User: A helix-borne glutamate stands out at this site on the phage gp6-like head-tail connector protein from Pseudomonadota, forming a salt bridge with an antibody Fv.

The target is: MRLTEETVVPVASLPLDALKEHLRLGSGFALAADQDALLESHLRAAIAAIEGRVAKALVRRRFLLEMEVWRDADAQALPLAPVTSLVSVELVSPAGVASAVNPARYRLIQDQHRPRVAGTGAALPEPATGGGIRLLFEAGFSATWAGVPADLQQAVMLLAAEYYEFRHDPGTRGAGLPGAVESLIGRWRLIRVLGGGRR

The starting Fv is: VH: QVQLVQSGAEVRKPGASVKVSCKASGDSFGGTFVSWVRQAPGQGLEWMGGIFLFFGLTNYAQAFQGRVTITANESTSTAYMELSSLRSEDTAIYYCARNRRFDLYLAYWGAGTLVTVSS VL: DIQMTQSPSTLSASIGDRVTITCRASEGIDDELAWYQQKPGKAPKLLIYKADKLRSGAPSRFSGSGSGTDFTLTISSLQPDDFATYYCQQPDVYSSTFGGGTKLEIK

Here is the predicted structure of the unmutated complex.
Amino acid sequence: MRLTEETVVPVASLPLDALKEHLRLGSGFALAADQDALLESHLRAAIAAIEGRVAKALVRRRFLLEMEVWRDADAQALPLAPVTSLVSVELVSPAGVASAVNPARYRLIQDQHRPRVAGTGAALPEPATGGGIRLLFEAGFSATWAGVPADLQQAVMLLAAEYYEFRHDPGTRGAGLPGAVESLIGRWRLIRVLGGGRR
Amino acid sequence: QVQLVQSGAEVRKPGASVKVSCKASGDSFGGTFVSWVRQAPGQGLEWMGGIFLFFGLTNYAQAFQGRVTITANESTSTAYMELSSLRSEDTAIYYCARNRRFDLYLAYWGAGTLVTVSS
Amino acid sequence: DIQMTQSPSTLSASIGDRVTITCRASEGIDDELAWYQQKPGKAPKLLIYKADKLRSGAPSRFSGSGSGTDFTLTISSLQPDDFATYYCQQPDVYSSTFGGGTKLEIK
């Protein structure tokens, strides 16, 4: 199972100005205008780390999921939520030729945490032996930063600030995410959704 | 060195409201979580709620939901806690406390504000 | 909410004793636990964070241990300055809770 971004978070959807304001309040350092590329890279790294931890796409964009076989032929779970649309499903032959599956043969089962693809009356079509599956879908809370849940927004800000603060000494950061970040994202992780310890 | 300076002692009648301030000095106030913790005479510590100062995200303990309001003014590095519909059981020392920048452990504490509720 | 249960509520001990205070969480909290020391008329002070990490400047006779639901604070050789009330805390953005406290008194 391989997941790749087909589109990236647009620069206009990144909270760069908010991060600059946060860093001025948090550090007292003046920021040079030519640090925009560095701050953008920290924002993208923070978004990626949090998205990986919670299995959520924050900003809506397109993803490609590649698989050799269905892991559950009755209902295949998608690795990100929330899914806003299933763009296409293709079966790939052993020779590498992709053939579109008729959209009437599958449906998206909506779920804020565990979206799935299921067959419509029969199991999902199987690829030929040695072939594969390509799922193209859109996922994310919103096309704009303002529509991302407030606690996830705050988690990204804190993590990006930590990346910036320790940019010259990355080995001094602890393993894993900072405790404040973990607490903010804990209710978004799949294992936390139905109860249990904090995370 | 971080210092949290709280407003002075307050006396109120039952049914009134009280607002306690907590001004941070020293390092940056942004990106931190300010908690309010109270302690009634002879009793333990009770977390009331907190605020992320930059984004304004607030959370309240269930016991205080509907009676407590926590706010902040980032330009003055000041957090506020307002408790309404006061009862005699609300007589306590009210602390503000702050984490280090990237965790939730309350490393910095104000000296406390005594609020006395009496007829 | 996660309930934090400390025991004992009061502990009498002599200078030089080894002292152990326990804290139990109602749910698993991994290693996200803090210990605070409070003397009469003073604000609490952070002593131990992340279950076993001593705050800079705190005496090395203090140590913490545990994970999941069961945690301990140990003072290896009690000193006069250690007579205080100790609180455990599970820190959280949405709902943080303290234990009921352990008052450590001179025997």

How should I read the mutants?

Reply: Every structure and effect on binding here is computed, not measured. H: and L: mark the Fv's heavy and light chains, each numbered sequentially; unprefixed residues, like that glutamate, E165, are the target's. Each mutant is built on and compared with the template, the best design so far.

User: Take H:L57→Y/H:D103→P. The leucine rests against D151, and the aspartate grazes G179 and A180. Does this mutant at least match the template?

Reply: No, it is predicted to fall far short, with no reliable placement on the target. Tyrosine may crowd the area around D151, or proline may distort CDR-H3.

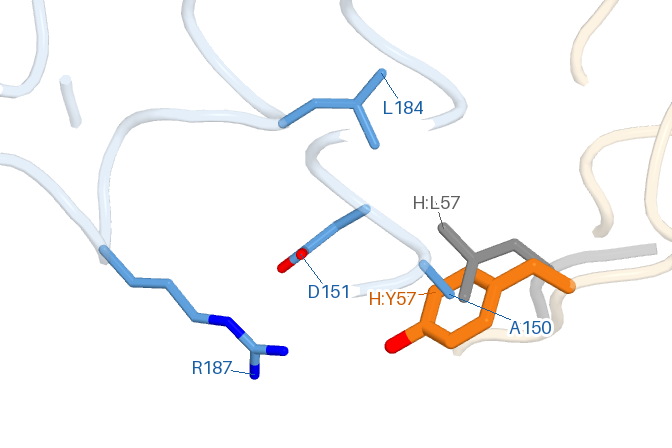
H:L57→Y near D151 and L184, overlaid on the template's pose, with the old side chain gray, the new one orange and target residues blue. Only one of the repeated predictions is pictured each time, with dashes for its possible hydrogen bonds; the discussion ignores those that don't recur across predictions.

User: In H:D103→G/H:L104→W, the same aspartate goes, along with a leucine touching A180. Is binding worse?

Reply: Yes, it is predicted to be much worse, and the docking is uncertain. Glycine could loosen the loop, and tryptophan could be too bulky here.

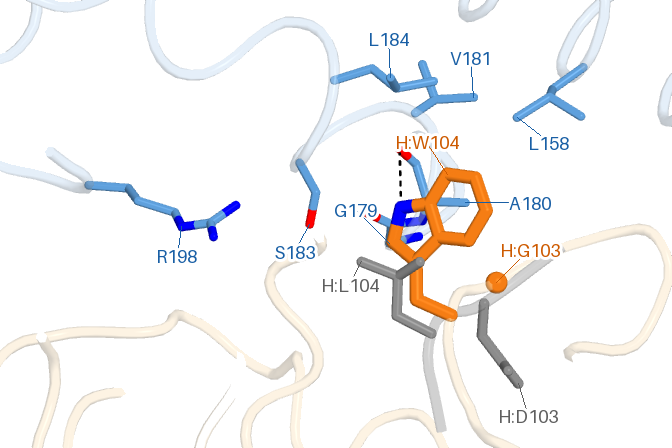
H:D103→G/H:L104→W near G179, A180 and S183.

User: H:L57→S/L:D30→A replaces the leucine beside D151 and an aspartate skimming R198. Favourable or unfavourable?

Reply: Favourable in the prediction, so this becomes the template. H:S57 hydrogen-bonds to Q154, while L:A30 brushes R198 and R199. H:F55 gains contact with L158, and H:F52 leaves Q154. A small hydroxyl plausibly suits this polar edge better than leucine, though either replacement could contribute.

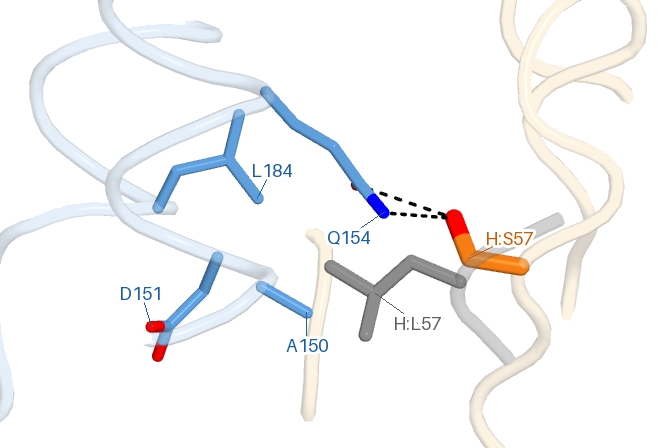
H:L57→S beside D151 and Q154.

User: Next is H:F55→H/L:D92→Y. The phenylalanine lies against Q154, M157 and L158; the aspartate hydrogen-bonds to S183. Does it clear the bar?

Reply: No, it misses widely in the prediction, with no trustworthy bound arrangement. Histidine may be too polar for M157 and L158, and tyrosine may not reproduce the bond to S183.

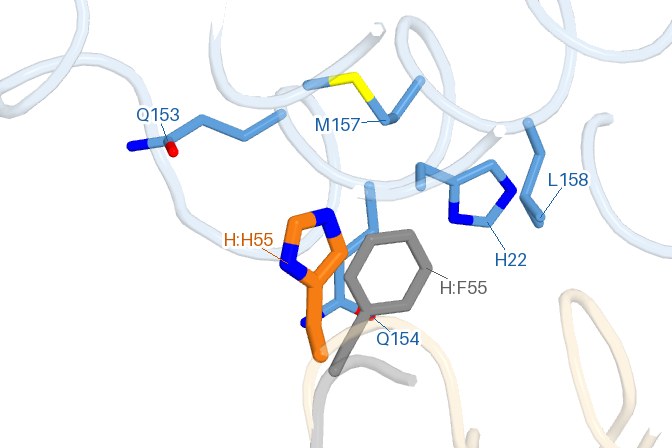
H:F55→H near Q154, M157 and L158, overlaid on the template's pose.

User: H:F55→S/L:Y94→F changes that phenylalanine again, plus a tyrosine that hydrogen-bonds to D151 and the L184 backbone and touches L184 and R187. Does binding suffer?

Reply: Yes, predicted binding drops sharply, and the pose is unresolved. Losing either the H:F55 ring or the tyrosine's hydroxyl could be responsible.

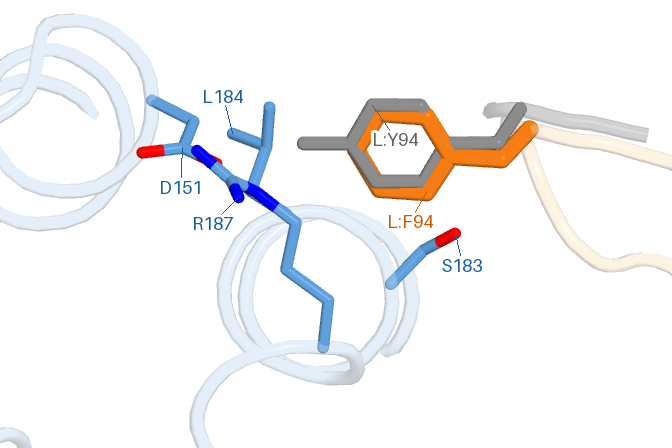
L:Y94→F near D151, L184 and R187.

User: How does H:D103→E/L:Y94→F rate, pairing that tyrosine replacement with a change to the aspartate near G179 and A180?

Reply: It looks neutral in the prediction, so the template stays. H:E103 meets P178 and hydrogen-bonds to the G179 backbone, while L:F94 keeps only its L184 contact. Unless glutamate compensates, the hydroxyl is dispensable, which points to H:F55→S as the previous mutant's problem.

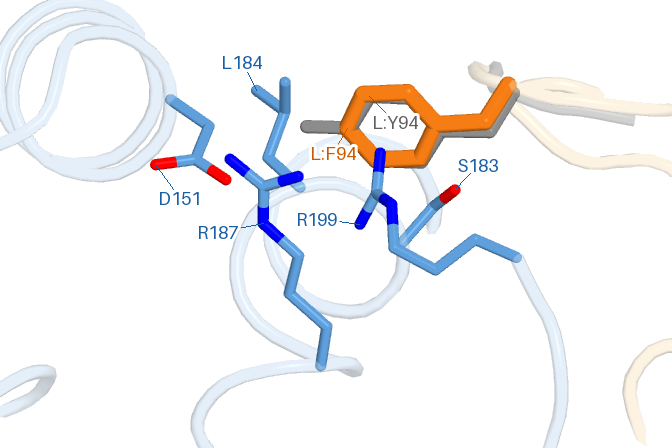
L:Y94→F with D151, S183 and L184.

User: Consider H:F102→V/L:D92→R. The phenylalanine contacts A161, E162, E165, F166 and P178, and its backbone hydrogen-bonds to G179 and A180. The aspartate bonds to S183. Is this as good as the template?

Reply: No, it is predicted to be far weaker, without a dependable pose. Valine probably cannot fill the ring's space, and arginine reverses a charge not far from R198.

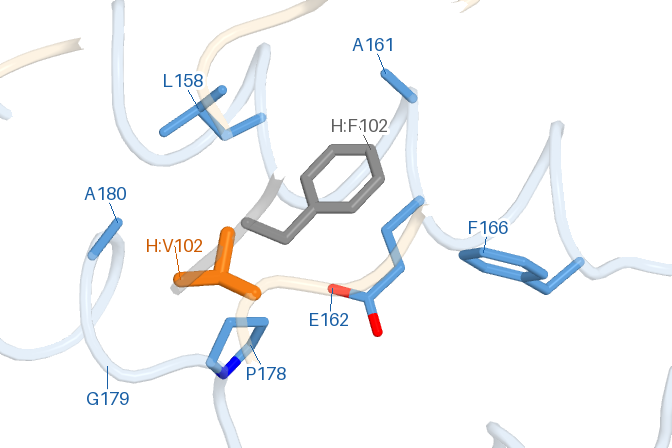
H:F102→V among A161, E162, F166 and P178.

User: H:R101→K/L:Y94→S alters the salt-bridge partner of E165 and the tyrosine against L184. Is it a poorer binder?

Reply: Yes, by prediction. H:K101 keeps the salt bridge, but L:S94 makes no lasting contact. Uncovering L184 seems the likelier cost, although lysine may share the blame.

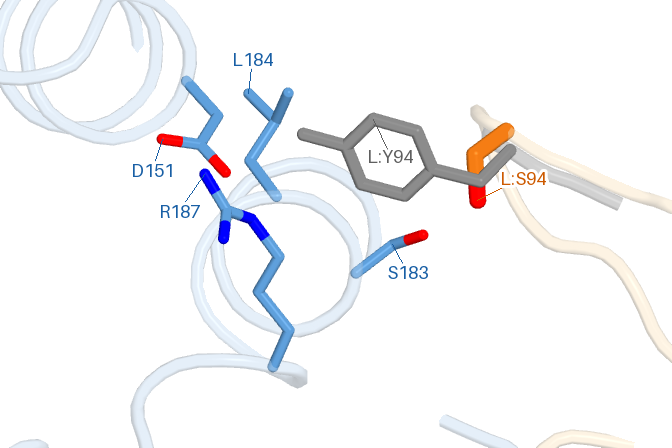
L:Y94→S near L184 and R187.

User: H:G30→V/L:Y94→F replaces a glycine just reaching H22 and the tyrosine bonded to D151 and L184. Does it help or hurt?

Reply: It is predicted to help, and becomes the template. H:V30 lightly touches L23, A161 and E165, and L:F94 stays on L184. H:F102 gains L158 and H:L104 gains S183, while H:F52 loses L158 and H:F102 loses P178. Valine may add nonpolar surface or stiffen CDR-H1, but is not tested alone.

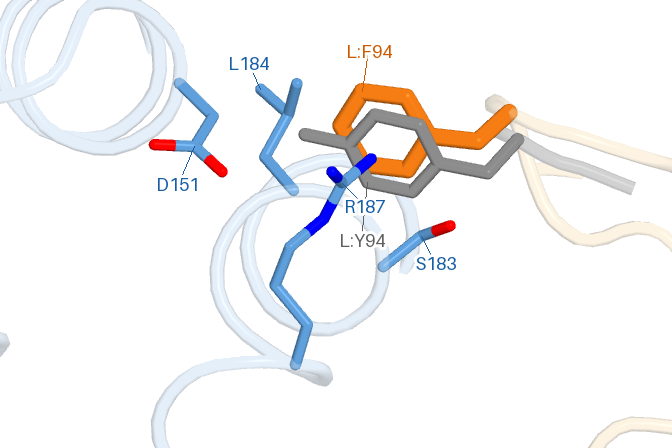
L:Y94→F beside S183 and L184.

User: In H:V34→L/H:L53→P/H:T58→A/H:D103→E, only the aspartate reaches the target, faintly, at G179 and A180. Does this hold level with the template?

Reply: Yes, it is predicted to surpass it, and all four replacements carry forward. Their own contacts barely change and do not explain the gain. Elsewhere, H:F52 regains L158 and framework residue H:E74 forms a salt bridge with R24, perhaps because the loops settle differently.

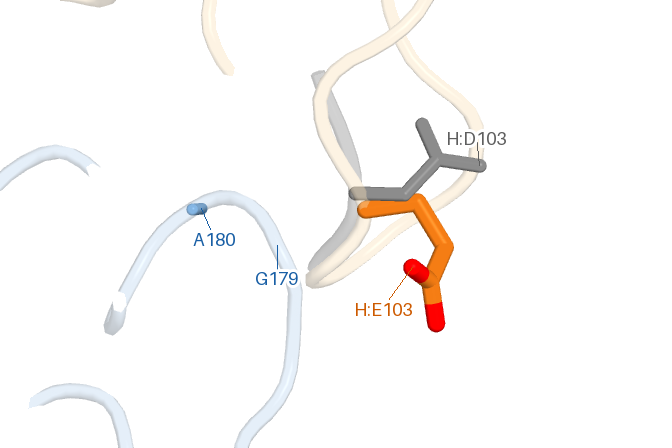
H:D103→E beside G179 and A180.

User: Now H:V30→Y/H:G31→F/H:F52→T/L:D31→Q. The valine touches L23, the glycine grazes L158, the phenylalanine covers L158 and L184, and the aspartate sits clear. Is binding weaker?

Reply: Yes, far weaker in the prediction. The pose shifts, with H:Y30 against H22, L25 and G26, and H:F31 against H22, G26 and A161. Neither H:T52 nor L:Q31 holds a contact, H:F54 leaves L23, and the R24 salt bridge disappears. The new rings may push the Fv aside just as its grip on the leucines weakens.

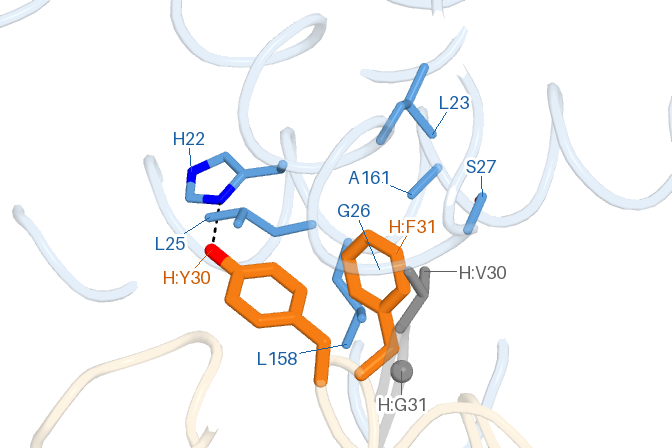
H:V30→Y/H:G31→F near H22, L23, L25 and G26.

User: What is the verdict on H:F52→W/H:F54→I/H:L104→Q/L:E32→D? H:F52 covers L158 and L184. H:F54 touches H22, L23, L158 and A161, with a backbone hydrogen bond to H22. H:L104 meets G179 and S183, and L:E32 has no stable partner.

Reply: Unfavourable, as modelled. H:W52 keeps both leucines and adds A180, but H:I54 touches just H22 and L25, without the hydrogen bond. H:Q104 retains only G179, and L:D32 stays clear. H:F55 gains H22, yet H:V30 loses L23 and H:F102 loses L158 and P178. Thinner nonpolar packing may outweigh what tryptophan adds.

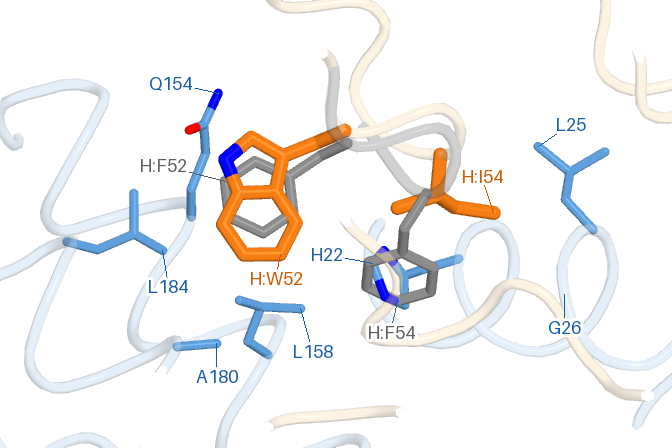
H:F52→W/H:F54→I near H22, L25, L158 and L184.

User: H:S57→M/H:E103→D replaces the serine bonded to Q154 and the glutamate skimming G179 and A180. Does it measure up?

Reply: No, it is predicted to fall short. H:M57 touches Q154 without a hydrogen bond, and H:D103 skims the same pair. H:F52 gains A180, but H:F54 loses L23 and A161, and H:F102 loses P178. This fits a preference for a small polar residue at H:57, though the aspartate may also matter.

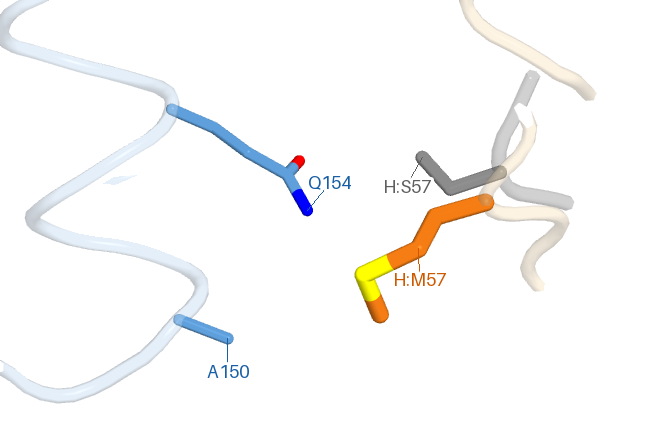
H:S57→M beside A150 and Q154.

User: In L:Q90→I/L:F94→M, the glutamine brushes R198 and the phenylalanine rests on L184. Does binding decline?

Reply: Yes, it is expected to. L:I90 makes no persistent contact, L:M94 merely grazes S183 and L184, and H:E74 packs less against R24. Flexible methionine may cover L184 less well than a ring.

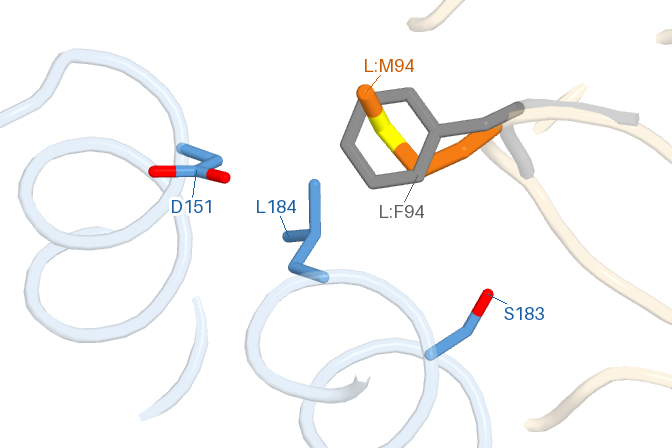
L:F94→M near S183 and L184.

User: H:V30→T/L:F94→D changes the residues against L23 and L184, respectively. Is that good or bad for binding?

Reply: Strongly unfavourable in the prediction, with no credible docking. Both replacements put polar groups against leucines, and the aspartate might also be repelled by D151.

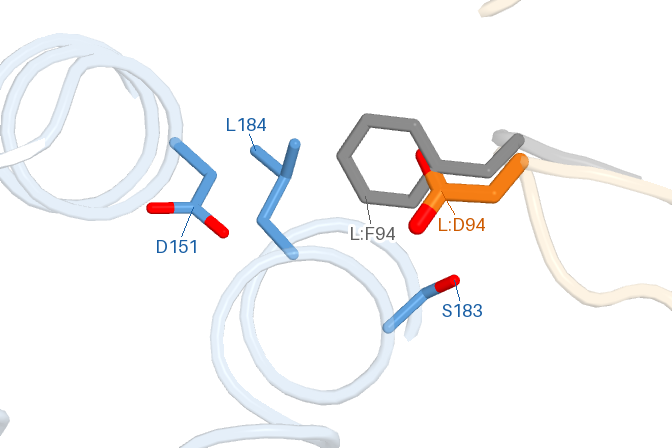
L:F94→D near D151 and L184.

User: Which design comes out best, and what does this target want?

Reply: The best carries H:G30→V/H:V34→L/H:L53→P/H:L57→S/H:T58→A/H:D103→E/L:D30→A/L:Y94→F. It is predicted to bind far better than the start, with a confidently modelled interface.

Its sequence is: VH: QVQLVQSGAEVRKPGASVKVSCKASGDSFVGTFLSWVRQAPGQGLEWMGGIFPFFGSANYAQAFQGRVTITANESTSTAYMELSSLRSEDTAIYYCARNRRFELYLAYWGAGTLVTVSS VL: DIQMTQSPSTLSASIGDRVTITCRASEGIADELAWYQQKPGKAPKLLIYKADKLRSGAPSRFSGSGSGTDFTLTISSLQPDDFATYYCQQPDVFSSTFGGGTKLEIK

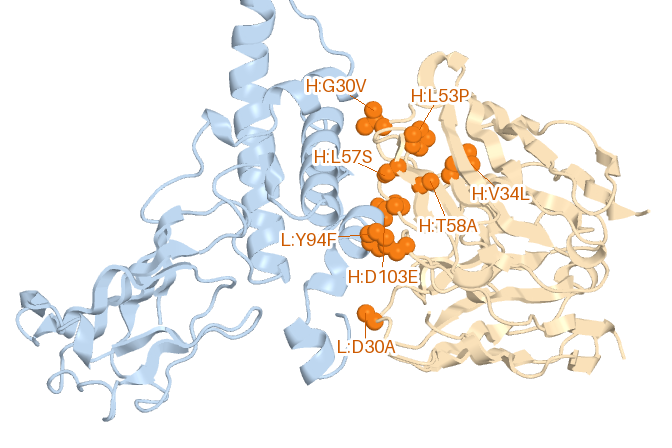
The final complex, with the target pale blue, the binder pale orange and side chains that differ from the start as orange spheres.

The predictions favour an aromatic core around L158: H:F52 bridging to L184, H:F54 to H22 and L23, H:F55 to M157, and H:F102 to F166 and P178, with its backbone bonded to G179 and A180. L184 also appears to want a ring at L:94, with no hydroxyl required. Aliphatic H:V30, H:L104 and L:V93 cover the margins at L23, G179 and S183.

Around that core, they favour matched polar partners: a small hydroxyl at H:57 for Q154, a positive charge at H:101 for E165, and acids at H:74 for R24 and at L:92 for S183 and R198.

They disfavour shrinking the core rings, placing polar groups against the leucines, and adding bulk at H:30, H:31, H:57 or H:104. Because the replacements always come in groups, each single-position preference remains an inference.